Engineer: A tyrosine on a helix, with small and aliphatic neighbours, marks this site on a bacterial DUF3883 domain-containing protein. The binder is an antibody Fv.

The target sequence: MQVAWAYEEALGAQVYDVSTPEKAQLAGLDQWPGFDLLSRRPSGDQRCIEVKGRRAVGDVELKDNEWAKSANLREQYWLYVVYDCASAYPRLLRVADPFATLLVRAKGGVVIAESSVFEAAEELNP

The starting Fv: VH: QVQLQQWGAGLLKPSETLSLTCGVYGESLSNSILSWVRQPPGKRLEWIGEITYDGEINYHPSLKSRVTISLDMSKNQFSLNLTSVTAADTAVYFCARLVIGITVIKMPWGQGTLVTVSS VL: DIQMTQSPSFVSASVGDRVTITCRASQGINSRLAWYQQKPGKAPKLVIYAADKLQSGVPSRFSGSGSGTEFTLTISSLQPEDFATYYCQHYFGYKSFGQGTKLEIK

Structure prediction before any mutation:
């Protein structure tokens, strides 16, 4: 979460931790939104960010409620994957609208293939 | 250590397009925010714009209509194009790379390129 | 557009002095403020980010403070290598620099 937060701030966004009901309330939300970060740029761009960390490269899991949020929010929902998250130099991948863009398989939730994350991330689709 | 080297034409006529390239050596561009900044002689620094390693672009509002920043990941290079130049665009142009890590932020700069637009 | 105004434009000071430079934003910028040092003929160097965080490799005599629209850079005991021009920069959305403060030896 720290790298994702710092990256959004460096781009000029106002970032809120909404990862728990208590934190969402402190950020001024009426209800817990079911994702980790809310990022607002002064331009009006808003990202509803789910952050997933992995120590090593591998498949990423979204829980049923997280996948449902991705389907409801679509283009506003973002998956940020932080690979090598125990290192001093983790890799951040930012994926818009994972419901529409990622290959998944069911497992009481969805499992996102590593290759799909790399292919759909912003650096691979300019 | 990371090294930034920049190149491009330093003398332009009015209405031409300024084109500069910055090469990044020694590290991959992961987690990078790549920017261009200029400084007219004797004046303040002016931020031009940035591009992230994954393709998000921001420009200064006053230059947005004339500026294009692009990234070539295969060459570890990013570039600046500024169209329809005038004497007001005469400046030293710098590239910079901001790297976001957990405990470390790095911001190496290019050497600077003087671009002169003749009157 | 967010206007950044620095004061003073010039500071004349001696080695060992405490120096404070102020930067004001025309609107709130949520502490998205950086300070840069620039010596003649060279690229700028990042000194402070997020209003109060010291960049790696910058001496601890440098500090930043402030919030909202008013921010300060302080050098607690001026050294010969600190004579330079100092710029504040907001990075709230886009980025823009202040006009600079030239710090000269008295």
């Amino acid at each position: 979460m720290q790298v994702a937060w710092a990256y959004e701030e460096a781009l000029g966004a106002q970032v809120y931790d909404v990862s728990t009901p208590e934190k969402a309330q402190l950020a001024g939300l009426d209800q817990w939104p079911g994702f980790d970060l809310l990022s607002r740029r002064p331009s009006g761009d808003q990202r509803c960010i789910e952050v997933k960390g992995r120590r090593a490269v591998g498949d990423v899991e979204l829980k049923d409620n997280e996948w449902a949020k991705s389907a409801n929010l679509r283009e506003q929902y973002w998956l940020y994957v932080v690979y090598d998250c125990a290192s001093a130099y983790p890799r951040l991948l930012r994926v818009a609208d994972p419901f529409a863009t990622l290959l998944v398989r069911a497992k009481g939730g969805v499992v996102i293939a590593e290759s799909s994350v790399f292919e759909a991330a912003e650096e691979l689709n300019p | 250590q990371v090294q930034l080297q920049q190149w491009g034409a330093g003398l332009l006529k009015p209405s031409e397009t300024l084109s500069l390239t910055c090469g990044v050596y020694g590290e991959s561009l992961s987690n990078s925010i790549l920017s261009w900044v200029r400084q007219p002689p004797g004046k303040r620094l002016e931020w031009i714009g940035e591009i992230t390693y994954d393709g998000e672009i921001n420009y200064h509002p006053s230059l947005k209509s004339r500026v294009t920043i692009s990234l070539d990941m295969s060459k570890n290079q990013f570039s600046l194009n500024l169209t329809s130049v005038t004497a007001a665009d005469t400046a030293v142009y710098f590239c910079a790379r901001l790297v976001i890590g957990i405990t470390v932020i790095k911001m190496p700069w290019g050497q600077g390129t003087l671009v002169t637009v003749s009157s | 557009d967010i206007q950044m105004t620095q004061s003073p434009s010039f500071v004349s000071a001696s080695v060992g002095d405490r120096v404070t430079i102020t930067c004001r934003a025309s609107q709130g910028i949520n502490s998205r403020l950086a300070w840069y040092q620039q010596k003649p003929g060279k690229a700028p160097k990042l000194v402070i980010y997020a209003a109060d965080k010291l960049q790696s490799g910058v001496p601890s005599r440098f500090s930043g403070s402030g919030s909202g629209t008013e921010f300060t850079l302080t050098i607690s005991s001026l050294q010969p290598e600190d004579f330079a021009t100092y710029y504040c920069q907001h990075y709230f959305g886009y980025k823009s620099f202040g006009q600079g403060t030239k710090l000269e030896i008295k």

Analyst: That is target Tyr7. All structures and binding outcomes here come from computation, not measurement. Numbering runs sequentially along each chain, without an antibody scheme. Binder residues are marked heavy or light, and all others belong to the target. Each mutant is compared with the parent, the best design so far.

Engineer: What comes of heavy p.Ile33Val/p.Tyr53Phe/p.Ile102Phe, one in each heavy CDR, with light p.Tyr91Met in CDR-L3?

Analyst: A predicted loss. The shorter heavy Val33 keeps Tyr7 and Leu11 but no longer reaches Ala10. Heavy Phe53, lacking a hydroxyl, gives up the hydrogen bond to the Leu92 backbone, and light Met91 only grazes Glu9 and Ala10, where the ring had rested. Heavy Phe102 trades Val3 for Gln2 and Ala88, which apparently does not compensate.

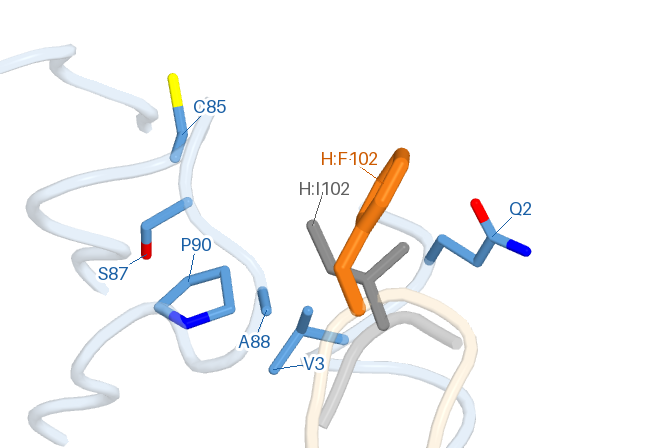
Heavy p.Ile102Phe is shown near target Gln2, Val3, Ala88 and Pro90, with the old side chain gray, the new one orange and target residues blue. In every panel, a dashed line is a polar contact in that particular model; the text follows the consensus of the predictions, so the two can differ.

Engineer: And heavy p.Asn31Tyr/p.Ile33Val/p.Tyr53His, across CDR-H1 and CDR-H2?

Analyst: This mutant also gives a predicted loss. Heavy Asn31 hydrogen-bonds to the backbone of Pro90 and Leu92, whereas tyrosine simply lies against Pro90 and Arg91. Heavy His53 loses its position's bond to Leu92, and heavy Val33 again misses Ala10. Leaving that target backbone without partners may be the cost.

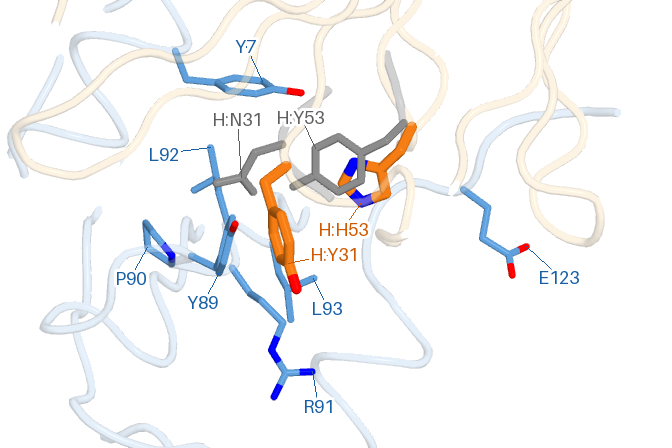
Heavy p.Asn31Tyr/p.Tyr53His appears with target Tyr7, Pro90, Arg91 and Leu92.

Engineer: How about heavy p.Asp54Leu/p.Ile100Leu, in CDR-H2 and CDR-H3?

Analyst: The predicted loss is large. In the parent, heavy Asp54 forms a salt bridge with Arg94, and heavy Ile100 sits against Ala6 and Tyr7. Leucine cannot pair with arginine's charge, but the mutant cannot be placed reliably on the target, so its contacts are unknown.

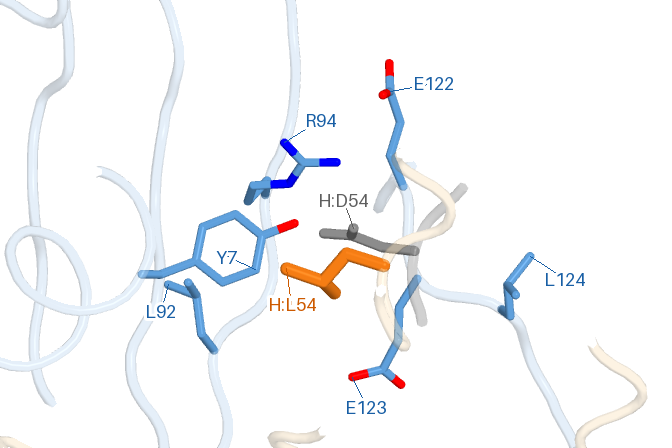
Heavy p.Asp54Leu is drawn with target Arg94, Glu122 and Glu123.

Engineer: What about heavy p.Asp54Glu/p.Ile100Phe/p.Lys106Met with light p.Phe92Tyr?

Analyst: Again a large predicted loss, with no dependable model of the complex. In the parent, heavy Lys106 in CDR-H3 only brushes Tyr89, and light Phe92 in CDR-L3 leans on Pro42. Heavy Glu54 keeps the charge, so its extra length or the bulk of heavy Phe100 may be at fault, though neither is isolated.

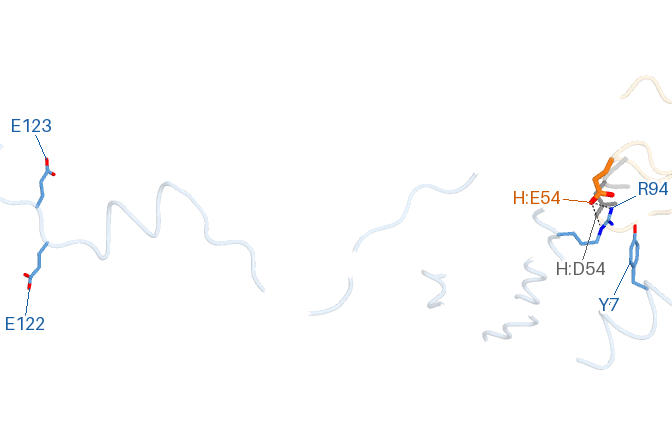
Heavy p.Asp54Glu is seen with target Tyr7, Arg94 and Glu123.

Engineer: How does heavy p.Ile57Asn/p.Val104Ile fare, in CDR-H2 and CDR-H3?

Analyst: It brings a predicted gain and becomes the parent. Neither position has a steady target contact, before or after. Elsewhere in CDR-H3, heavy Ile100 picks up Ala10, heavy Ile102 moves from Val3 and Pro90 to Gln2, and heavy Val99 leaves Tyr89. The loop may settle differently, but the contacts do not clearly explain the result.

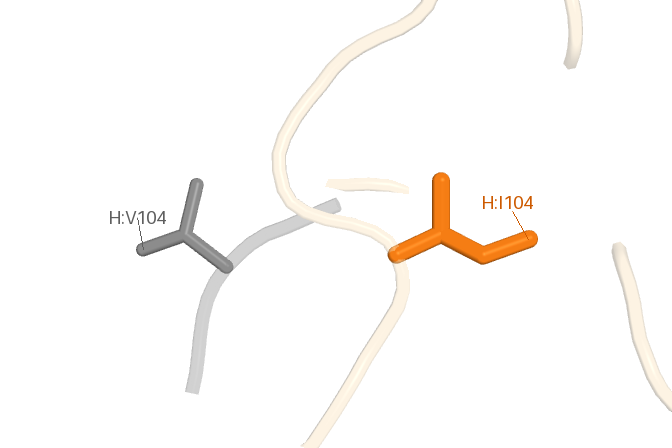
Heavy p.Val104Ile is shown with the earlier binder overlaid on the mutant's pose and no target residue near enough to draw.

Engineer: What follows from heavy p.Ile102Leu/p.Thr103Asn in CDR-H3 with light p.Arg32Leu in CDR-L1?

Analyst: A predicted gain, and all three substitutions carry forward. Heavy Leu102 stays against Gln2 and adds a hydrogen bond to it through its own backbone, while heavy position 103 remains off the target. Light Leu32 gives up arginine's salt bridge with Glu9 and its bond to the Ala13 backbone, resting on Glu9 and Gly12. Light Tyr91 also gains contact with Glu9. That salt bridge seems dispensable when close packing takes its place.

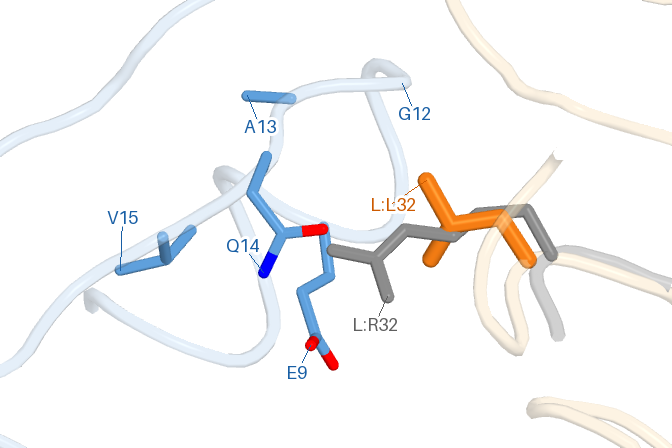
Light p.Arg32Leu is pictured beside target Glu9, Gly12 and Ala13.

Engineer: And heavy p.Asn31Val/p.Ser32Gly in CDR-H1 with light p.Leu32Asn?

Analyst: The prediction is a loss. Heavy Val31 touches Tyr7 and Arg91 but has no amide to bond with the Pro90 and Leu92 backbone. The main-chain bond from heavy Ser32 to Tyr7 disappears with glycine, perhaps because the loop loosens. Light Asn32 only skims the surface that leucine covered.

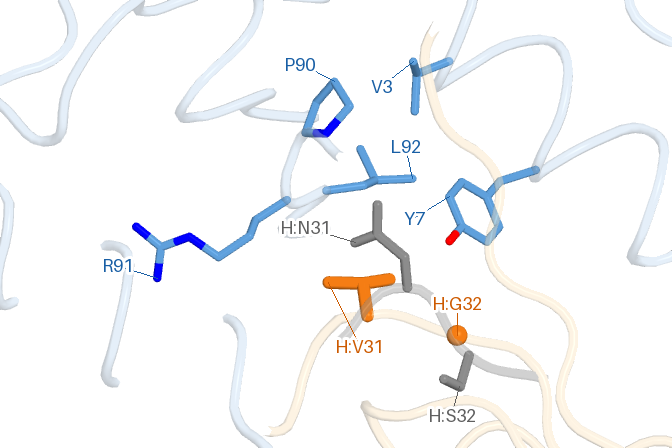
Heavy p.Asn31Val/p.Ser32Gly appears near target Tyr7, Pro90, Arg91 and Leu92.

Engineer: What does heavy p.Ser30Asp/p.Glu56Trp do alongside light p.Leu32Arg/p.Gly93Gln?

Analyst: It produces a large predicted loss. Heavy Glu56 in CDR-H2 pairs with Arg41, Arg47 and Arg94. Tryptophan lies against Leu11, Arg41 and Pro42 but cannot balance that positive cluster, which is a likely cause. Heavy Asp30 gains a salt bridge with Arg91, light Arg32 restores the one with Glu9, and light Gln93 adds contact with Pro42, yet these do not rescue the mutant.

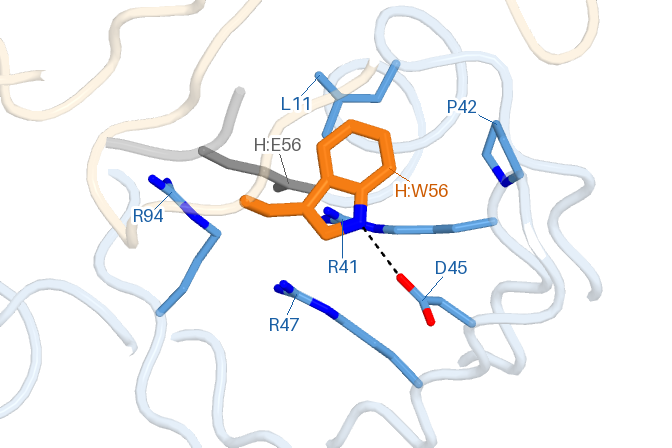
Heavy p.Glu56Trp is drawn among target Leu11, Arg41, Arg47 and Arg94.

Engineer: How about heavy p.Asn31Ile with light p.Leu32Thr?

Analyst: A large loss is predicted. Heavy Ile31 fits against Tyr7 and Pro90 through Leu92 but forfeits the backbone hydrogen bonds. The shorter light Thr32 has no lasting target contact, and light Tyr91 comes away from Glu9 and Ala10. Both chains probably contribute.

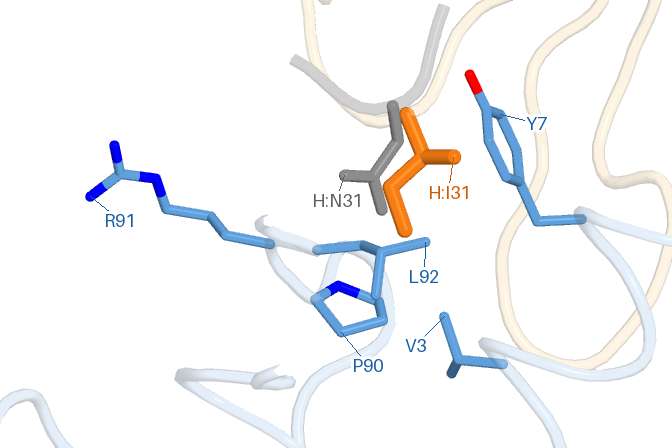
Heavy p.Asn31Ile is shown with target Tyr7, Pro90, Arg91 and Leu92.

Engineer: And heavy p.Asp54Asn with light p.Asn30Ser/p.Phe92Pro?

Analyst: That combination gives a large predicted loss. Heavy Asn54 has aspartate's shape without its charge, so the Arg94 salt bridge becomes a hydrogen bond. Light Ser30 in CDR-L1 drops the bond to Gln14, and light Pro92 loses the aromatic contact with Pro42. Any of these could matter.

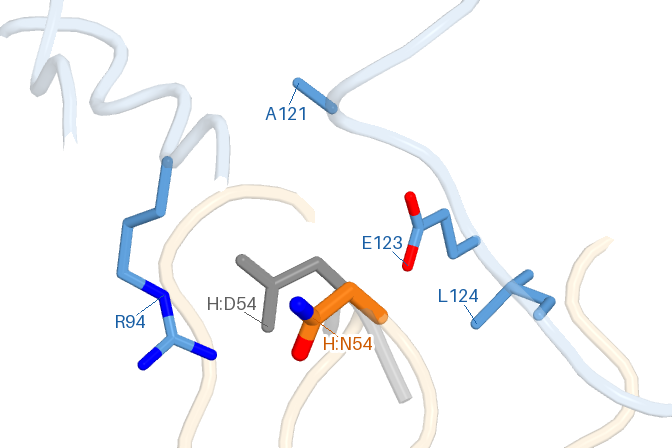
Heavy p.Asp54Asn is seen near target Arg94 and Glu123.

Engineer: What happens with heavy p.Ser30Gly/p.Ile100Val/p.Leu102His and light p.Phe92Tyr?

Analyst: A predicted gain makes this the new parent. Heavy His102 keeps the Gln2 contacts, reaches Val3 and Pro90, and hydrogen-bonds to the Cys85 backbone. A ring that both packs and bonds plausibly suits this spot, though the credit belongs to the whole set. Heavy Val100 holds Ala6 and Tyr7 while releasing Ala10, heavy Gly30 sheds only a faint touch on Arg91, and light Tyr92 stays on Pro42.

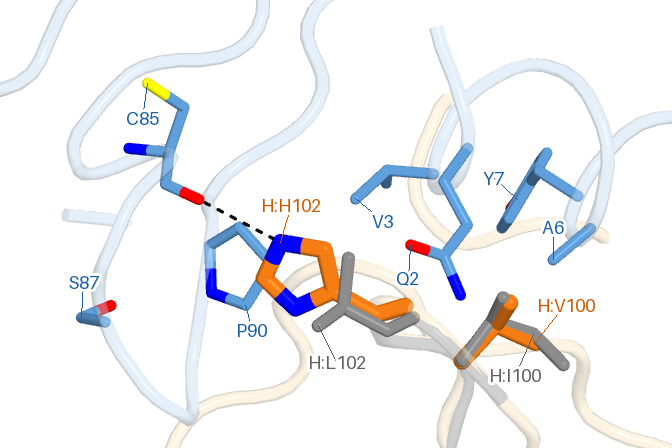
Heavy p.Ile100Val/p.Leu102His appears with target Gln2, Val3, Ala6, Tyr7, Cys85 and Pro90.

Engineer: What about heavy p.Ile33Pro/p.Gly55Thr with light p.Gly93Arg?

Analyst: The result is a large predicted loss, without a trustworthy binding arrangement. In the parent, heavy Ile33 covers Tyr7, Ala10 and Leu11, light Gly93 bonds backbone to backbone with Gly12, and heavy Gly55 in CDR-H2 makes no steady contact. Adding a proline and removing glycines restricts the backbone and may distort these loops.

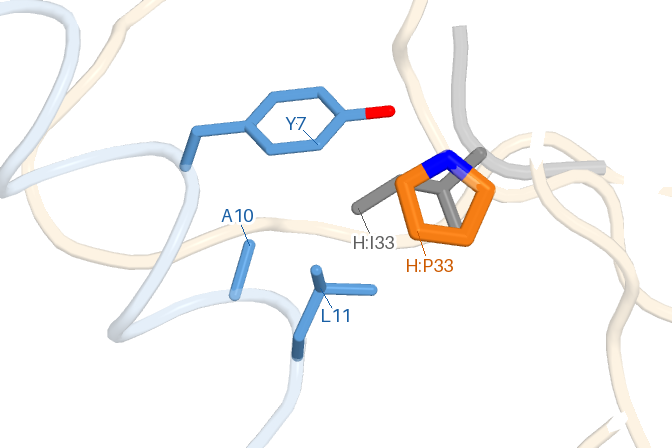
Heavy p.Ile33Pro is overlaid on the parent's pose beside target Tyr7, Ala10 and Leu11.

Engineer: How does heavy p.Asn31Phe with light p.Gly93Met compare?

Analyst: It shows a large predicted loss. Heavy Phe31 still touches Arg91 and Leu92 but cannot make asparagine's hydrogen bonds. Light Met93 keeps the Gly12 bond and adds Pro42, while heavy His102 leaves Gln2 and bonds to Ala88. The missing amide fits the other mutants at heavy position 31, although replacing the light-chain glycine may also hurt.

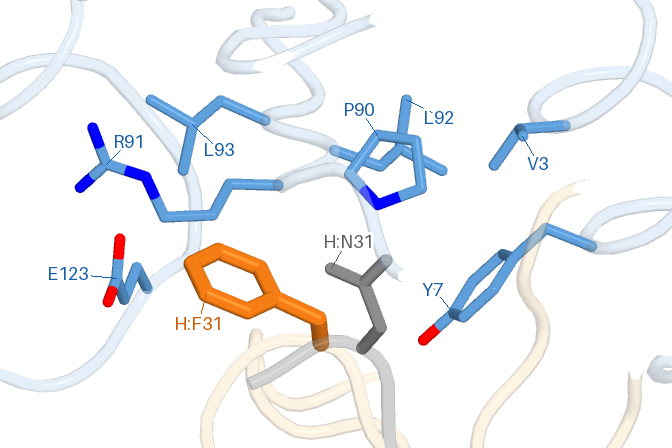
Heavy p.Asn31Phe is pictured with target Pro90, Arg91 and Leu92.

Engineer: And heavy p.Thr52Trp/p.Glu56Asp/p.Val100Met, in CDR-H2 and CDR-H3?

Analyst: Here the predicted loss is large, and the Fv shifts on the target. The shorter heavy Asp56 retains Arg41 and Arg94 but misses Arg47. Heavy Trp52 adds Arg94 to threonine's contacts with Tyr7 and Leu11, and its bulk may drive the shift. Heavy Met100 gains a main-chain bond to Tyr7, while heavy Ser32 loses its own and heavy His102 loses its bond to Gln2.

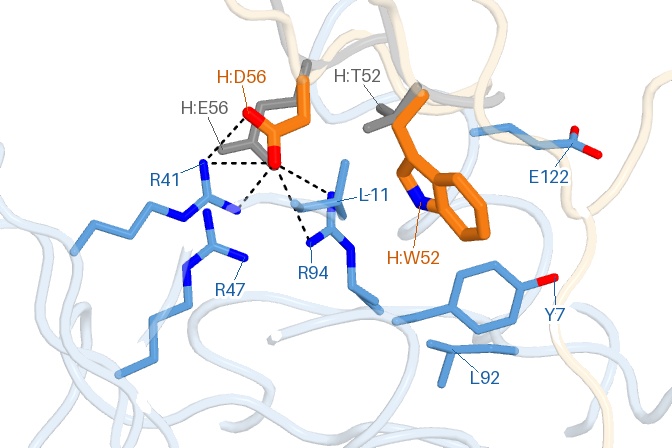
Heavy p.Thr52Trp/p.Glu56Asp is drawn with target Tyr7, Leu11, Arg41, Arg47 and Arg94.

Engineer: Which design is best overall?

Analyst: The one carrying heavy p.Ser30Gly/p.Ile57Asn/p.Ile100Val/p.Ile102His/p.Thr103Asn/p.Val104Ile and light p.Arg32Leu/p.Phe92Tyr. It has a large predicted gain over the start and a confidently modelled interface.

Its sequence: VH: QVQLQQWGAGLLKPSETLSLTCGVYGESLGNSILSWVRQPPGKRLEWIGEITYDGENNYHPSLKSRVTISLDMSKNQFSLNLTSVTAADTAVYFCARLVVGHNIIKMPWGQGTLVTVSS VL: DIQMTQSPSFVSASVGDRVTITCRASQGINSLLAWYQQKPGKAPKLVIYAADKLQSGVPSRFSGSGSGTEFTLTISSLQPEDFATYYCQHYYGYKSFGQGTKLEIK

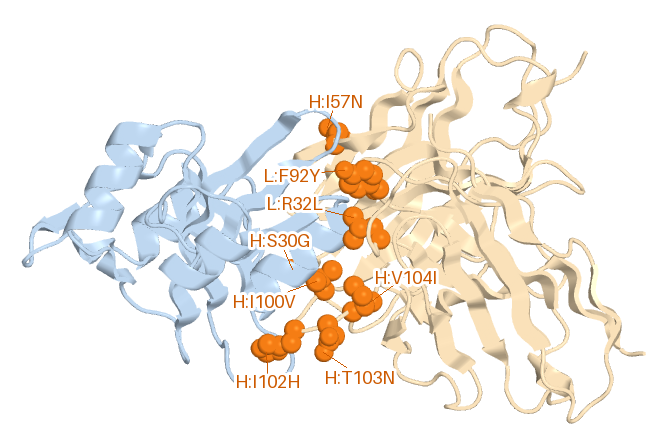
The whole final complex shows the target in pale blue and the binder in pale orange, with side chains that differ from the start as orange spheres.

Engineer: So what does this target want from a binder?

Analyst: The substitutions all come in groups, so preferences at single positions are inferences. The predictions favor modest side chains around the Tyr7 helix: heavy Ile33, Thr52 and Val100. They favor the amide of heavy Asn31 for the Pro90 and Leu92 backbone, and the acids heavy Asp54 and Glu56, at those lengths, for the arginine cluster. At the edges they favor heavy His102 between Gln2 and Cys85, light Leu32 over Glu9 and Gly12, light Asn30 at Gln14, and aromatic rings at light positions 91 and 92.

They disfavor hydrophobic or aromatic replacements for heavy Asn31, neutralizing or resizing those acids, shortening heavy Ile33 or turning it into proline, and putting long side chains in place of light Gly93. In these models, added packing does not make up for losing the bonds to the Pro90 and Leu92 backbone or the arginine cluster.